# Substitutions in a nanobody against ribosomal protein S14

The target is ribosomal protein S14 from Burkholderiaceae, or possibly one domain of it.

Target sequence: MNIRVLERLSDSTLALSWHDPTSFNYSEQVWSLCTARKRGTCALSGQAIRRGQPVYRPRRVGSSVPLNSGAMILALALTPCEEEAAVASD

Starting nanobody: QVQLQESGGGLVQAGGSLRLSCAASGSTSNFHIQGWYRQAPGKLRELVAAIDLLGNTYYADSVKGRFTISRDNAKNTVYLQMNSLKAEDTAVYYCNAMSLKNGKVSYYWGQGTQVTVSS

The two are predicted to dock like this:
């Protein structure tokens, strides 16, 4: 499993690549920030996720539900760094 | 209007300790993530430590075991205890907070506080 953040698209969305050698791949997939509605495991760090924690989840595209729609990544480790810091310090 | 104010920076000898504070004021709301970033001259700003509303923490590998983030909700203040300081910890440290409210995300940044570690 290989996940790479490609770029931050907005304050609440980012683009990443999802490579699962045993199943499917997304070369670029938009994920949206929300609060976790259920328990789970962070796809990036393996840390436990509890209800109410801020997470990124795959965004639905039109009527299509992504094959990894149940995946979550903890927002703790994906906070804005290079781009947002420059803009915020203005 | 939310404002974040860092304090506790300064000059310290290697091996020493400092505690940074980040006080939130104004129209504060429940923050979902609060954290500390740092930026050394000529480098990109990096995440140092973060804490979420449930008390879960994250630390950069370079500071694990030496730095501890904590929060006092009654005072709307987040702390970064920095022990066993090294020259490479020299940077401007920024407090950050994130909130999710009515489907909208907001990010808040402090002005930064200088930490200088001399050998």
């Amino acid at each position: 499993m290989n996940i790479r953040v490609l770029e931050r698209l907005s304050d609440s969305t980012l683009a990443l690549s999802w490579h699962d050698p045993t199943s499917f791949n997304y070369s670029e997939q938009v994920w949206s920030l929300c609060t976790a509605r259920k328990r789970g495991t962070c796809a990036l760090s393996g840390q436990a996720i509890r209800r109410g924690q801020p997470v990124y989840r795959p965004r639905r595209v039109g009527s299509s539900v992504p094959l990894n729609s149940g995946a979550m990544i903890l927002a703790l480790a994906l906070t804005p760094c290079e781009e947002e810091a420059a803009v915020a310090s203005d | 209007q939310v404002q974040l104010q860092e304090s506790g920076g300064g000059l310290v000898q290697a091996g020493g300790s400092l505690r940074l504070s980040c006080a939130a004021s104004g129209s504060t709301s429940n923050f979902h993530i609060q954290g500390w970033y740092r930026q050394a001259p000529g480098k990109l700003r990096e995440l140092v430590a973060a804490i979420d509303l449930l008390g879960n923490t994250y630390y950069a590998d370079s500071v694990k075991g030496r730095f501890t983030i904590s929060r006092d909700n009654a005072k709307n203040t987040v702390y970064l205890q920095m022990n066993s300081l090294k020259a490479e910890d020299t940077a401007v440290y920024y407090c950050n907070a994130m909130s999710l409210k009515n489907g909208k995300v907001s990010y808040y940044w402090g002005q930064g506080t200088q930490v200088t570690v001399s050998s």

The site on the target combines nonpolar residues (Leu33, Pro54, Ala75, Leu76, Pro80) with polar and charged ones (Asp11, Ser12, Arg50, Gln53). Of the nanobody's binding loops, CDR1 starts against target Pro54, CDR2 against Gln53 and Leu76, and CDR3 against Asp11 and Leu33.

Every structure and effect on binding here is computed, not measured. All substitutions are in the binder, and each mutant is made from and compared with the best design so far. Numbering is sequential along each chain and follows no antibody scheme.

## His32Asp/Gly103Asp

What happens when CDR1 and CDR3 each receive an aspartate?

Prediction: The mutant ranks higher, and both substitutions are kept. Asp32 lies against target Pro54 as histidine did, and position 103 still has no consistent contact. The pose shifts: binder Ala50 meets target Leu76, binder Leu100 reaches target Pro54, and the backbone of binder Thr57 hydrogen-bonds to target Gln47, while binder Val105 leaves target Ser12. Neither substitution can be credited alone.

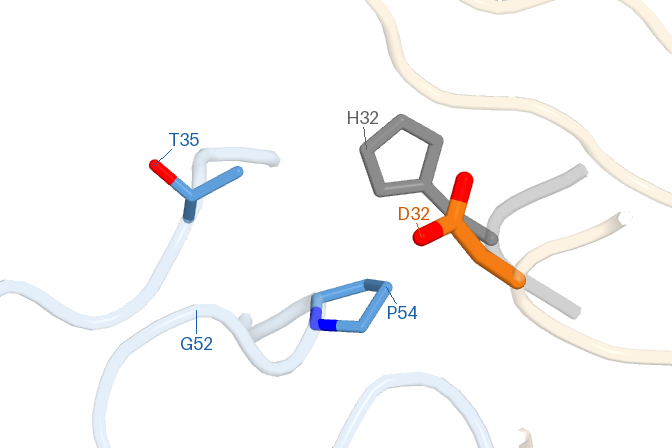
His32Asp, with the old side chain in gray, the new one in orange, and target Thr35, Gly52 and Pro54 in blue. Here and below, any dashes link polar atoms that lie close in one sampled model; the description keeps to bonds found in a majority of the models.

## Met98His

How does histidine fare at this CDR3 position?

Prediction: Computed binding goes down sharply. Met98 rests on target Pro54, whereas the mutant cannot be placed reliably on the target. A rigid, polar ring may fit poorly where a flexible, nonpolar chain lay.

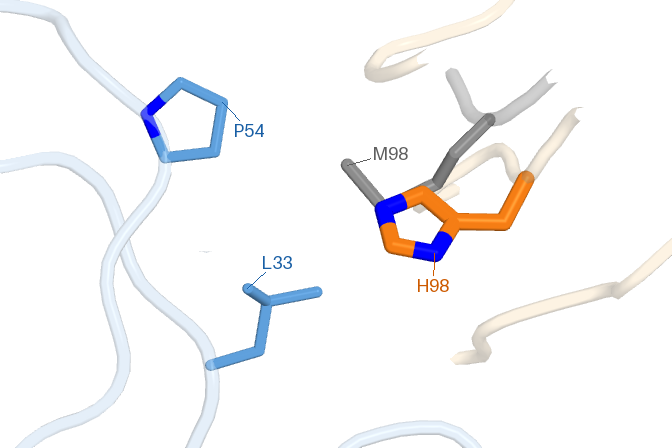
Met98His beside target Leu33 and Pro54.

## Val105Pro

What does proline do in place of this CDR3 valine?

Prediction: It is expected to enhance affinity and is carried forward. Pro105 keeps valine's contacts with target Asp11 and Leu33 and regains Ser12. Its ring also restricts the backbone, which may hold the loop in a suitable shape.

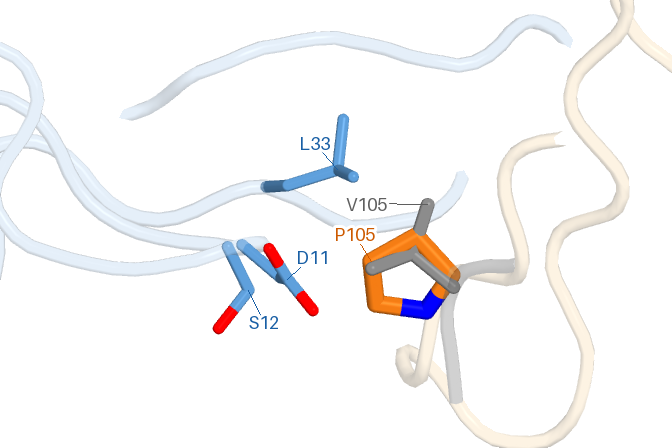
Val105Pro with target Asp11, Ser12 and Leu33.

## Leu54Val/Tyr107Thr

What follows from smaller side chains in both CDR2 and CDR3?

Prediction: The pair ranks lower. Val54 retains leucine's contacts with target Arg50 and Gln53. Tyr107 lies against target Asp11 and hydrogen-bonds to its backbone, but threonine finds no lasting partner. This points to position 107, although the pair does not isolate it.

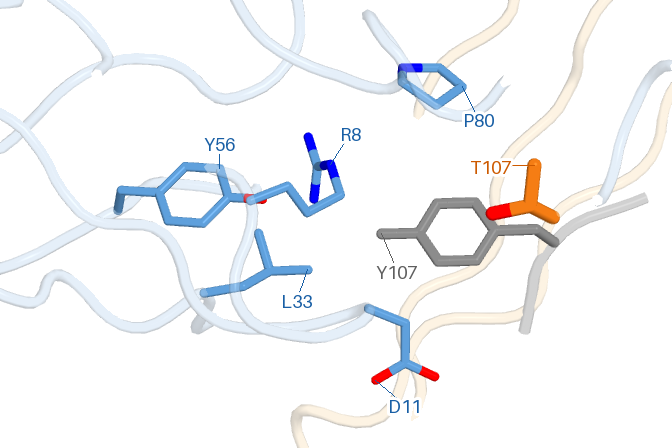
Tyr107Thr with target Asp11, Leu33 and Pro80.

## Leu100Pro

How does another proline in CDR3 affect the complex?

Prediction: It is predicted to destabilize the complex severely. Leu100 covers target Leu33, Cys34 and Pro54, and the mutant has no dependable pose to inspect. Proline could both remove that nonpolar cover and distort the loop.

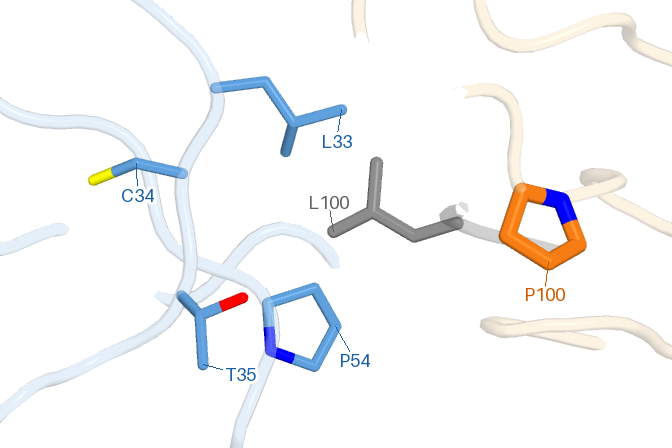
Leu100Pro with target Leu33, Cys34, Thr35 and Pro54.

## Tyr58Gly

What is the effect of removing this CDR2 side chain?

Prediction: The substitution is predicted to be deleterious. Tyrosine sits against target Leu76 and Ala77, while glycine only grazes Leu76. Lost coverage of this target helix is the likely cost.

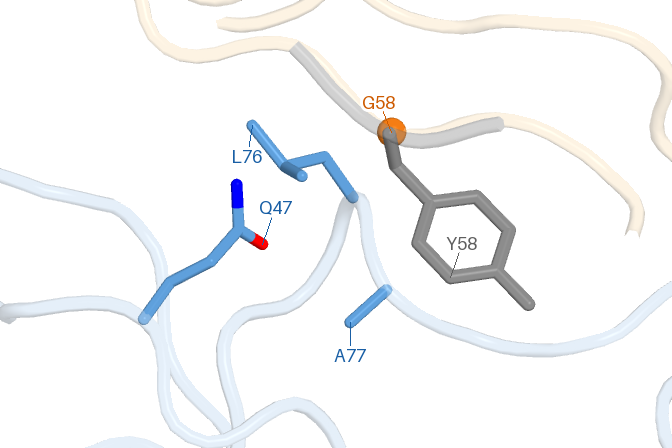
Tyr58Gly near target Gln47, Leu76 and Ala77.

## Asp103Leu

How does a nonpolar residue compare with this CDR3 aspartate?

Prediction: Leucine is expected to reduce affinity. In the best design so far, Asp103 now touches target Cys34, hydrogen-bonds to the backbone of target Thr35 and forms a salt bridge with target Arg37. Leucine keeps only the Cys34 contact, suggesting that the polar interactions matter. Binder Asp32 also loses target Pro54, and binder Leu100 loses target Cys34.

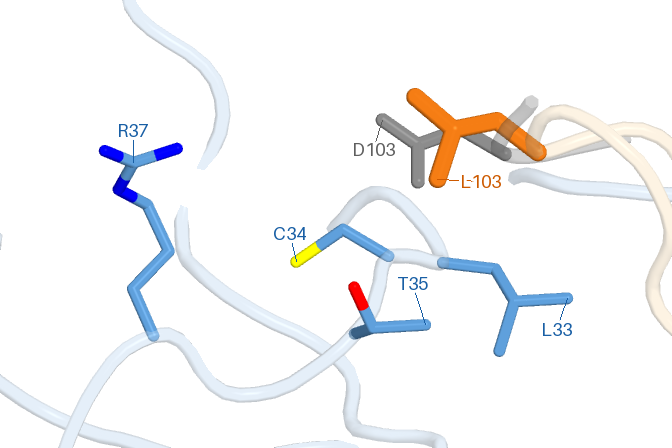
Asp103Leu with target Cys34, Thr35 and Arg37.

## Pro105Gly

What happens when glycine replaces the CDR3 proline?

Prediction: The mutant ranks far lower. Proline's fit against target Asp11, Ser12 and Leu33 dwindles to faint contact with Asp11 and Leu33, although binder Tyr107 gains target Pro80. Both lost surface and a more flexible loop may contribute.

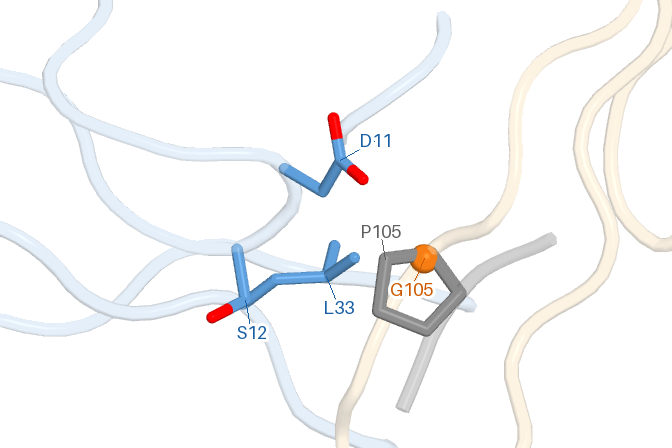
Pro105Gly beside target Asp11, Ser12 and Leu33.

## Asn56Asp/Tyr107Asn

What comes of pairing an acid in CDR2 with an amide in CDR3?

Prediction: Together they are predicted to be about neutral, and neither is kept. Asn56 only brushes target Gln53 and Leu76, whereas Asp56 forms a salt bridge with target Arg50 and a hydrogen bond with Gln53. Asn107 gives up tyrosine's hold on target Asp11 and just reaches Pro80. A gain may be offsetting a loss.

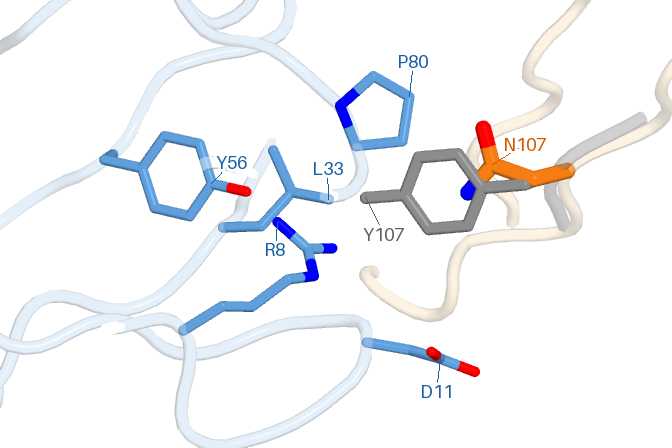
Tyr107Asn with target Asp11, Leu33 and Pro80.

## Pro105Lys

How does a long, positively charged side chain fare here?

Prediction: Computed binding drops steeply. Lysine still touches target Asp11 and Leu33, and even hydrogen-bonds to the Asp11 backbone, but it loses Ser12 and brings its charge near target Arg8. Binder Tyr107 also loses its hold on target Asp11. Repulsion, that lost hold and the missing proline ring plausibly outweigh the new bond.

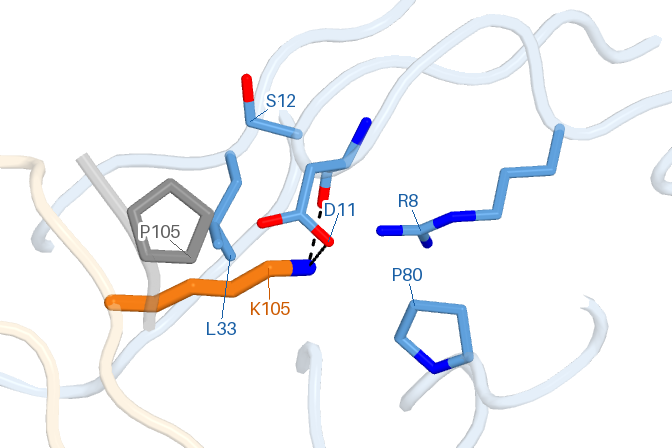
Pro105Lys with target Arg8, Asp11, Ser12 and Leu33.

## Asp103His

What does a polar ring do in place of this carboxylate?

Prediction: Histidine ranks lower. Like leucine, it stays against target Cys34 but lacks the bonds to target Thr35 and Arg37. Polarity alone apparently cannot replace aspartate's geometry or charge.

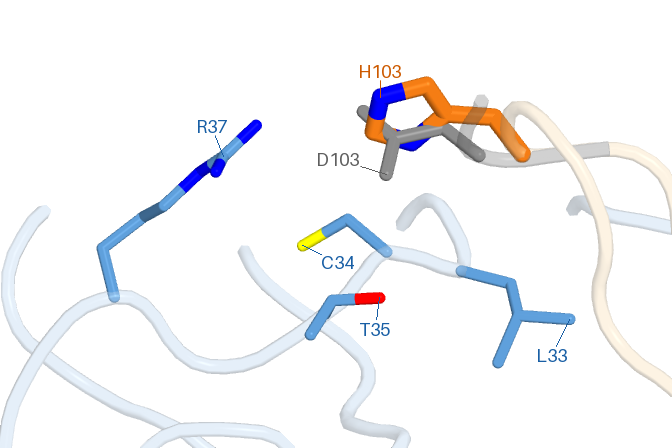
Asp103His beside target Cys34, Thr35 and Arg37.

## Leu100Tyr/Tyr107Glu

What if CDR3 takes an aromatic ring at one position and an acid at another?

Prediction: The pair is predicted to be strongly deleterious. Leu100 normally meets target Leu33, Cys34 and Pro54, and Tyr107 meets target Asp11, but the mutant's placement is too uncertain to compare. Tyr100 might crowd its patch, and Glu107 might repel target Asp11.

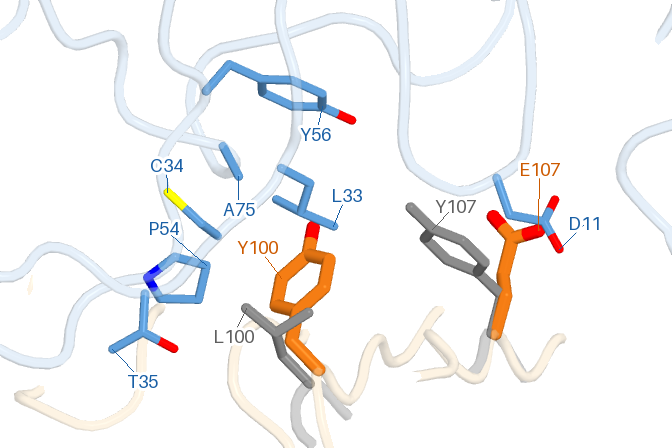
Leu100Tyr/Tyr107Glu laid onto the earlier design's pose, with target Asp11, Leu33, Cys34 and Pro54.

## Tyr107Leu

How does leucine compare with tyrosine when nothing else changes?

Prediction: Computed binding goes down. Leucine cannot make the hydrogen bond to the backbone of target Asp11 and only skims Asp11 and Pro80. Binder Asp52 also loses contact with target Leu76. Tyrosine's reach and hydrogen bonding seem to offer more than nonpolar bulk does.

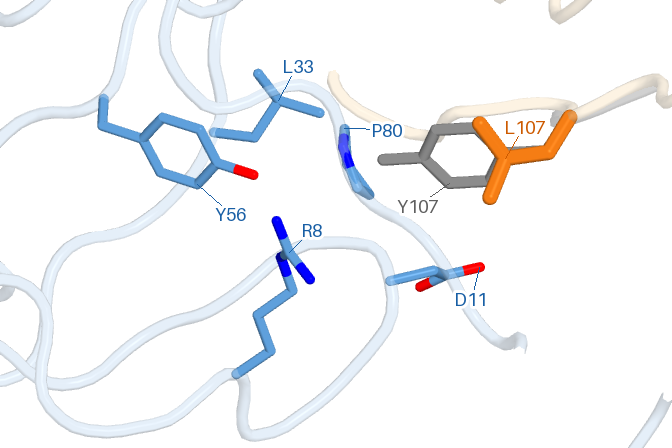
Tyr107Leu near target Asp11, Leu33 and Pro80.

## Pro105Ala

What is the effect of trading the proline ring for a methyl group?

Prediction: Alanine is expected to reduce affinity, though less than glycine or lysine. It loses target Ser12 and scarcely meets Asp11 and Leu33. Binder Leu54 leaves target Arg50, and binder Asp103 loses its hydrogen bond to target Thr35. The series suggests a preference for a compact, constrained residue large enough to fill this spot.

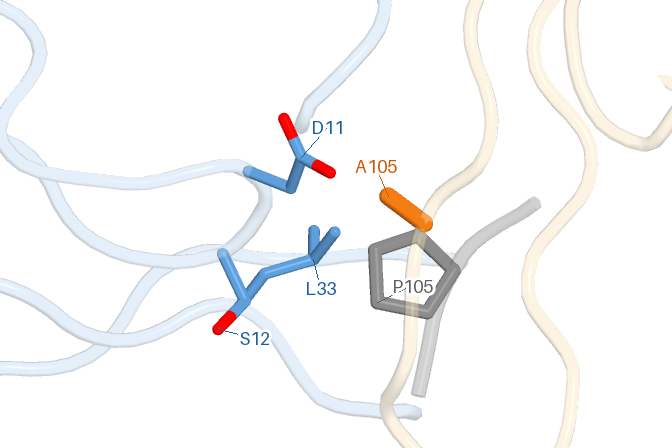
Pro105Ala with target Asp11, Ser12 and Leu33.

## Ile33Ala/Tyr107Asn

What happens when an alanine in CDR1 accompanies the CDR3 asparagine?

Prediction: The mutant ranks far lower. Ile33 spans target Pro54, Ala75 and Leu76, and Tyr107 holds target Asp11. With both replaced, no trustworthy pose emerges. Trimming Ile33 may leave a nonpolar gap, but its share is unknown because Tyr107Asn is not tested alone.

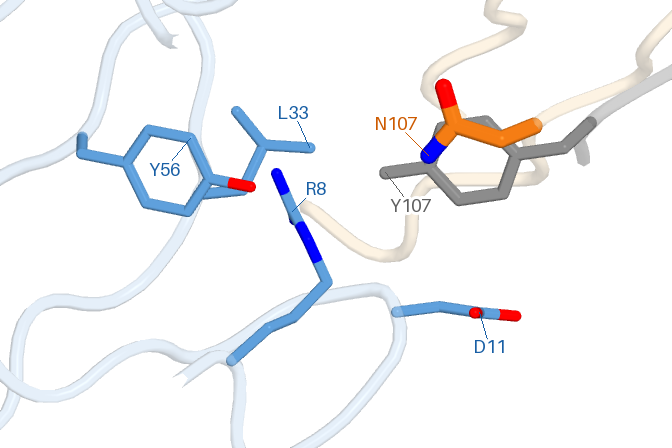
Tyr107Asn with target Arg8, Asp11, Leu33 and Tyr56.

## Tyr58Arg

How does arginine fare in place of the CDR2 tyrosine?

Prediction: It is predicted to stabilize the complex and is kept. Arg58 preserves the contacts with target Leu76 and Ala77 and adds hydrogen bonds to the backbone of both and of target Thr79. Its guanidinium group probably suits carbonyl oxygens exposed at the helix end.

In the binder's framework, Tyr37 now hydrogen-bonds to the backbone of target Pro80 instead of resting on that residue. Binder Leu44 touches target Glu83, and binder Arg45 bonds with it backbone to backbone. The bond from binder Thr57 to target Gln47 is lost.

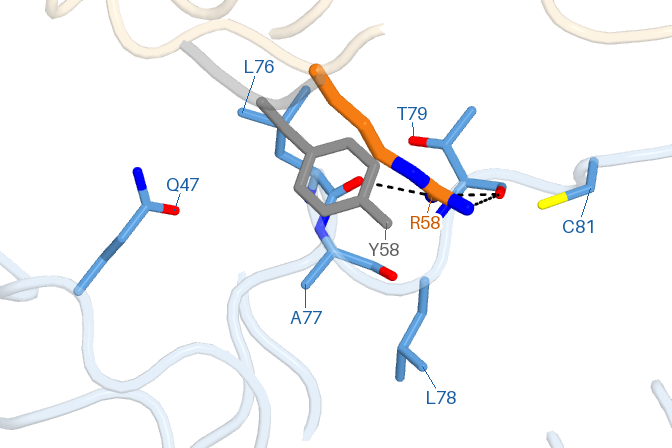
Tyr58Arg with target Leu76, Ala77, Leu78 and Thr79.

## Asn56Ala

What follows from replacing this CDR2 amide with a methyl group?

Prediction: Computed binding goes up, and Ala56 is carried forward. Both residues only graze target Gln47, Gln53 and Leu76, with alanine also brushing Leu74. The smaller side chain may let the loop settle: binder Asp52 and Leu53 now lie against target Gln53, and the backbone of binder Leu54 hydrogen-bonds to target Arg50.

Meanwhile, binder Met98 loses target Pro54, binder Leu100 loses target Thr35, and binder Asp103 loses its salt bridge to target Arg37, which therefore appears dispensable.

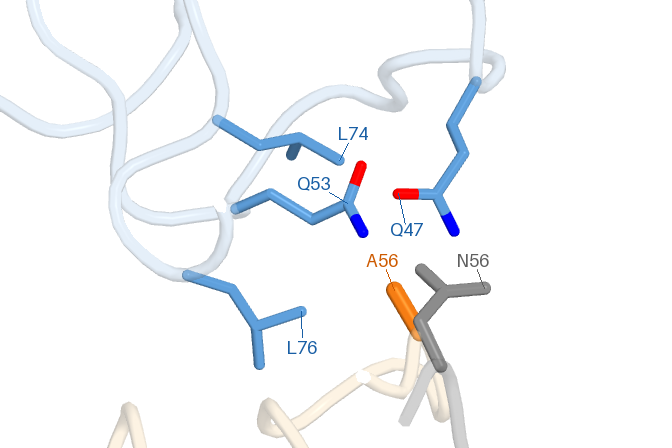
Asn56Ala with target Gln47, Gln53, Leu74 and Leu76.

## Leu53Asn/Ser99Leu

What if CDR2 becomes more polar and CDR3 less so?

Prediction: The ranking is essentially unchanged, and the pair is not adopted. Asn53 exchanges leucine's contact with target Gln53 for a hydrogen bond to the backbone of target Gly52, possibly an even trade. Binder Asp52 gains target Pro54, while neither serine nor leucine at binder position 99 steadily engages the target.

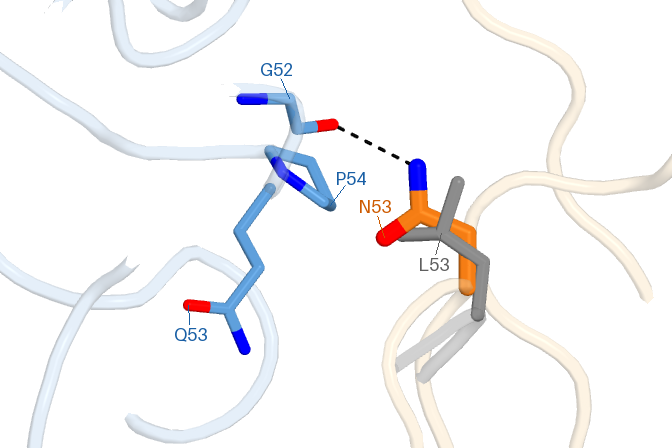
Leu53Asn beside target Gly52, Gln53 and Pro54.

## Asp32Leu

How does leucine compare with the CDR1 aspartate?

Prediction: It is expected to reduce affinity greatly. Both residues touch target Pro54, so the local contact does not explain the drop. The effect may be indirect, since binder Leu100 loses target Pro54 and binder Asp103 loses its hydrogen bond to target Thr35.

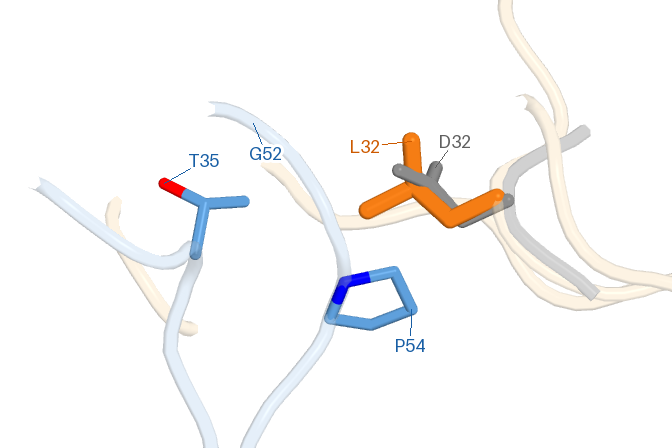
Asp32Leu with target Thr35, Gly52 and Pro54.

## His32Asp/Asn56Ala/Tyr58Arg/Gly103Asp/Val105Pro

These substitutions together give the best design overall. It ranks far higher than the starting nanobody, and its interface is predicted with confidence.

Final sequence: QVQLQESGGGLVQAGGSLRLSCAASGSTSNFDIQGWYRQAPGKLRELVAAIDLLGATRYADSVKGRFTISRDNAKNTVYLQMNSLKAEDTAVYYCNAMSLKNDKPSYYWGQGTQVTVSS

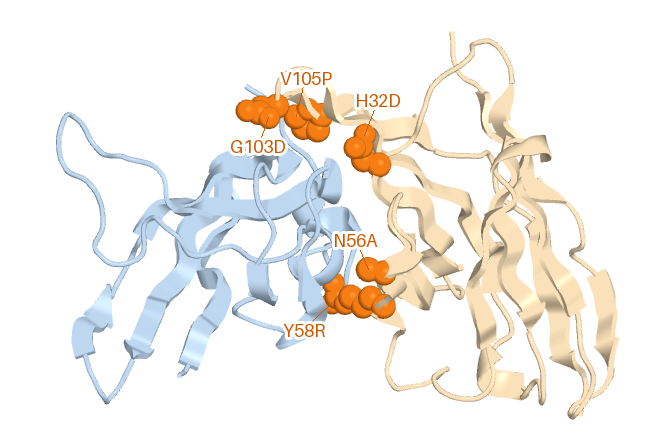
The whole final complex, with the target in pale blue, the binder in pale orange and side chains that differ from the start as orange spheres.

## What this target wants from a binder

The predictions favor nonpolar cover for the target's nonpolar patch, with binder Ile33 over target Pro54, Ala75 and Leu76, and binder Leu100 over target Leu33, Cys34 and Pro54. They also favor a compact, rigid proline at binder position 105, against target Asp11, Ser12 and Leu33.

Around this patch, they favor binder side chains that hydrogen-bond to the target's backbone: Arg58 to target Leu76, Ala77 and Thr79, Asp103 to target Thr35, and Tyr107 to target Asp11. In the binder, aspartate is much preferred to leucine at 32, and alanine to asparagine at 56, where neighboring CDR2 residues engage target Arg50 and Gln53.

The predictions argue against histidine at binder position 98, proline at 100, glycine at 58, and leucine or histidine at 103. They also disfavor shrinking binder Pro105, replacing it with a lysine near target Arg8, or giving up binder Tyr107 without a compensating contact elsewhere.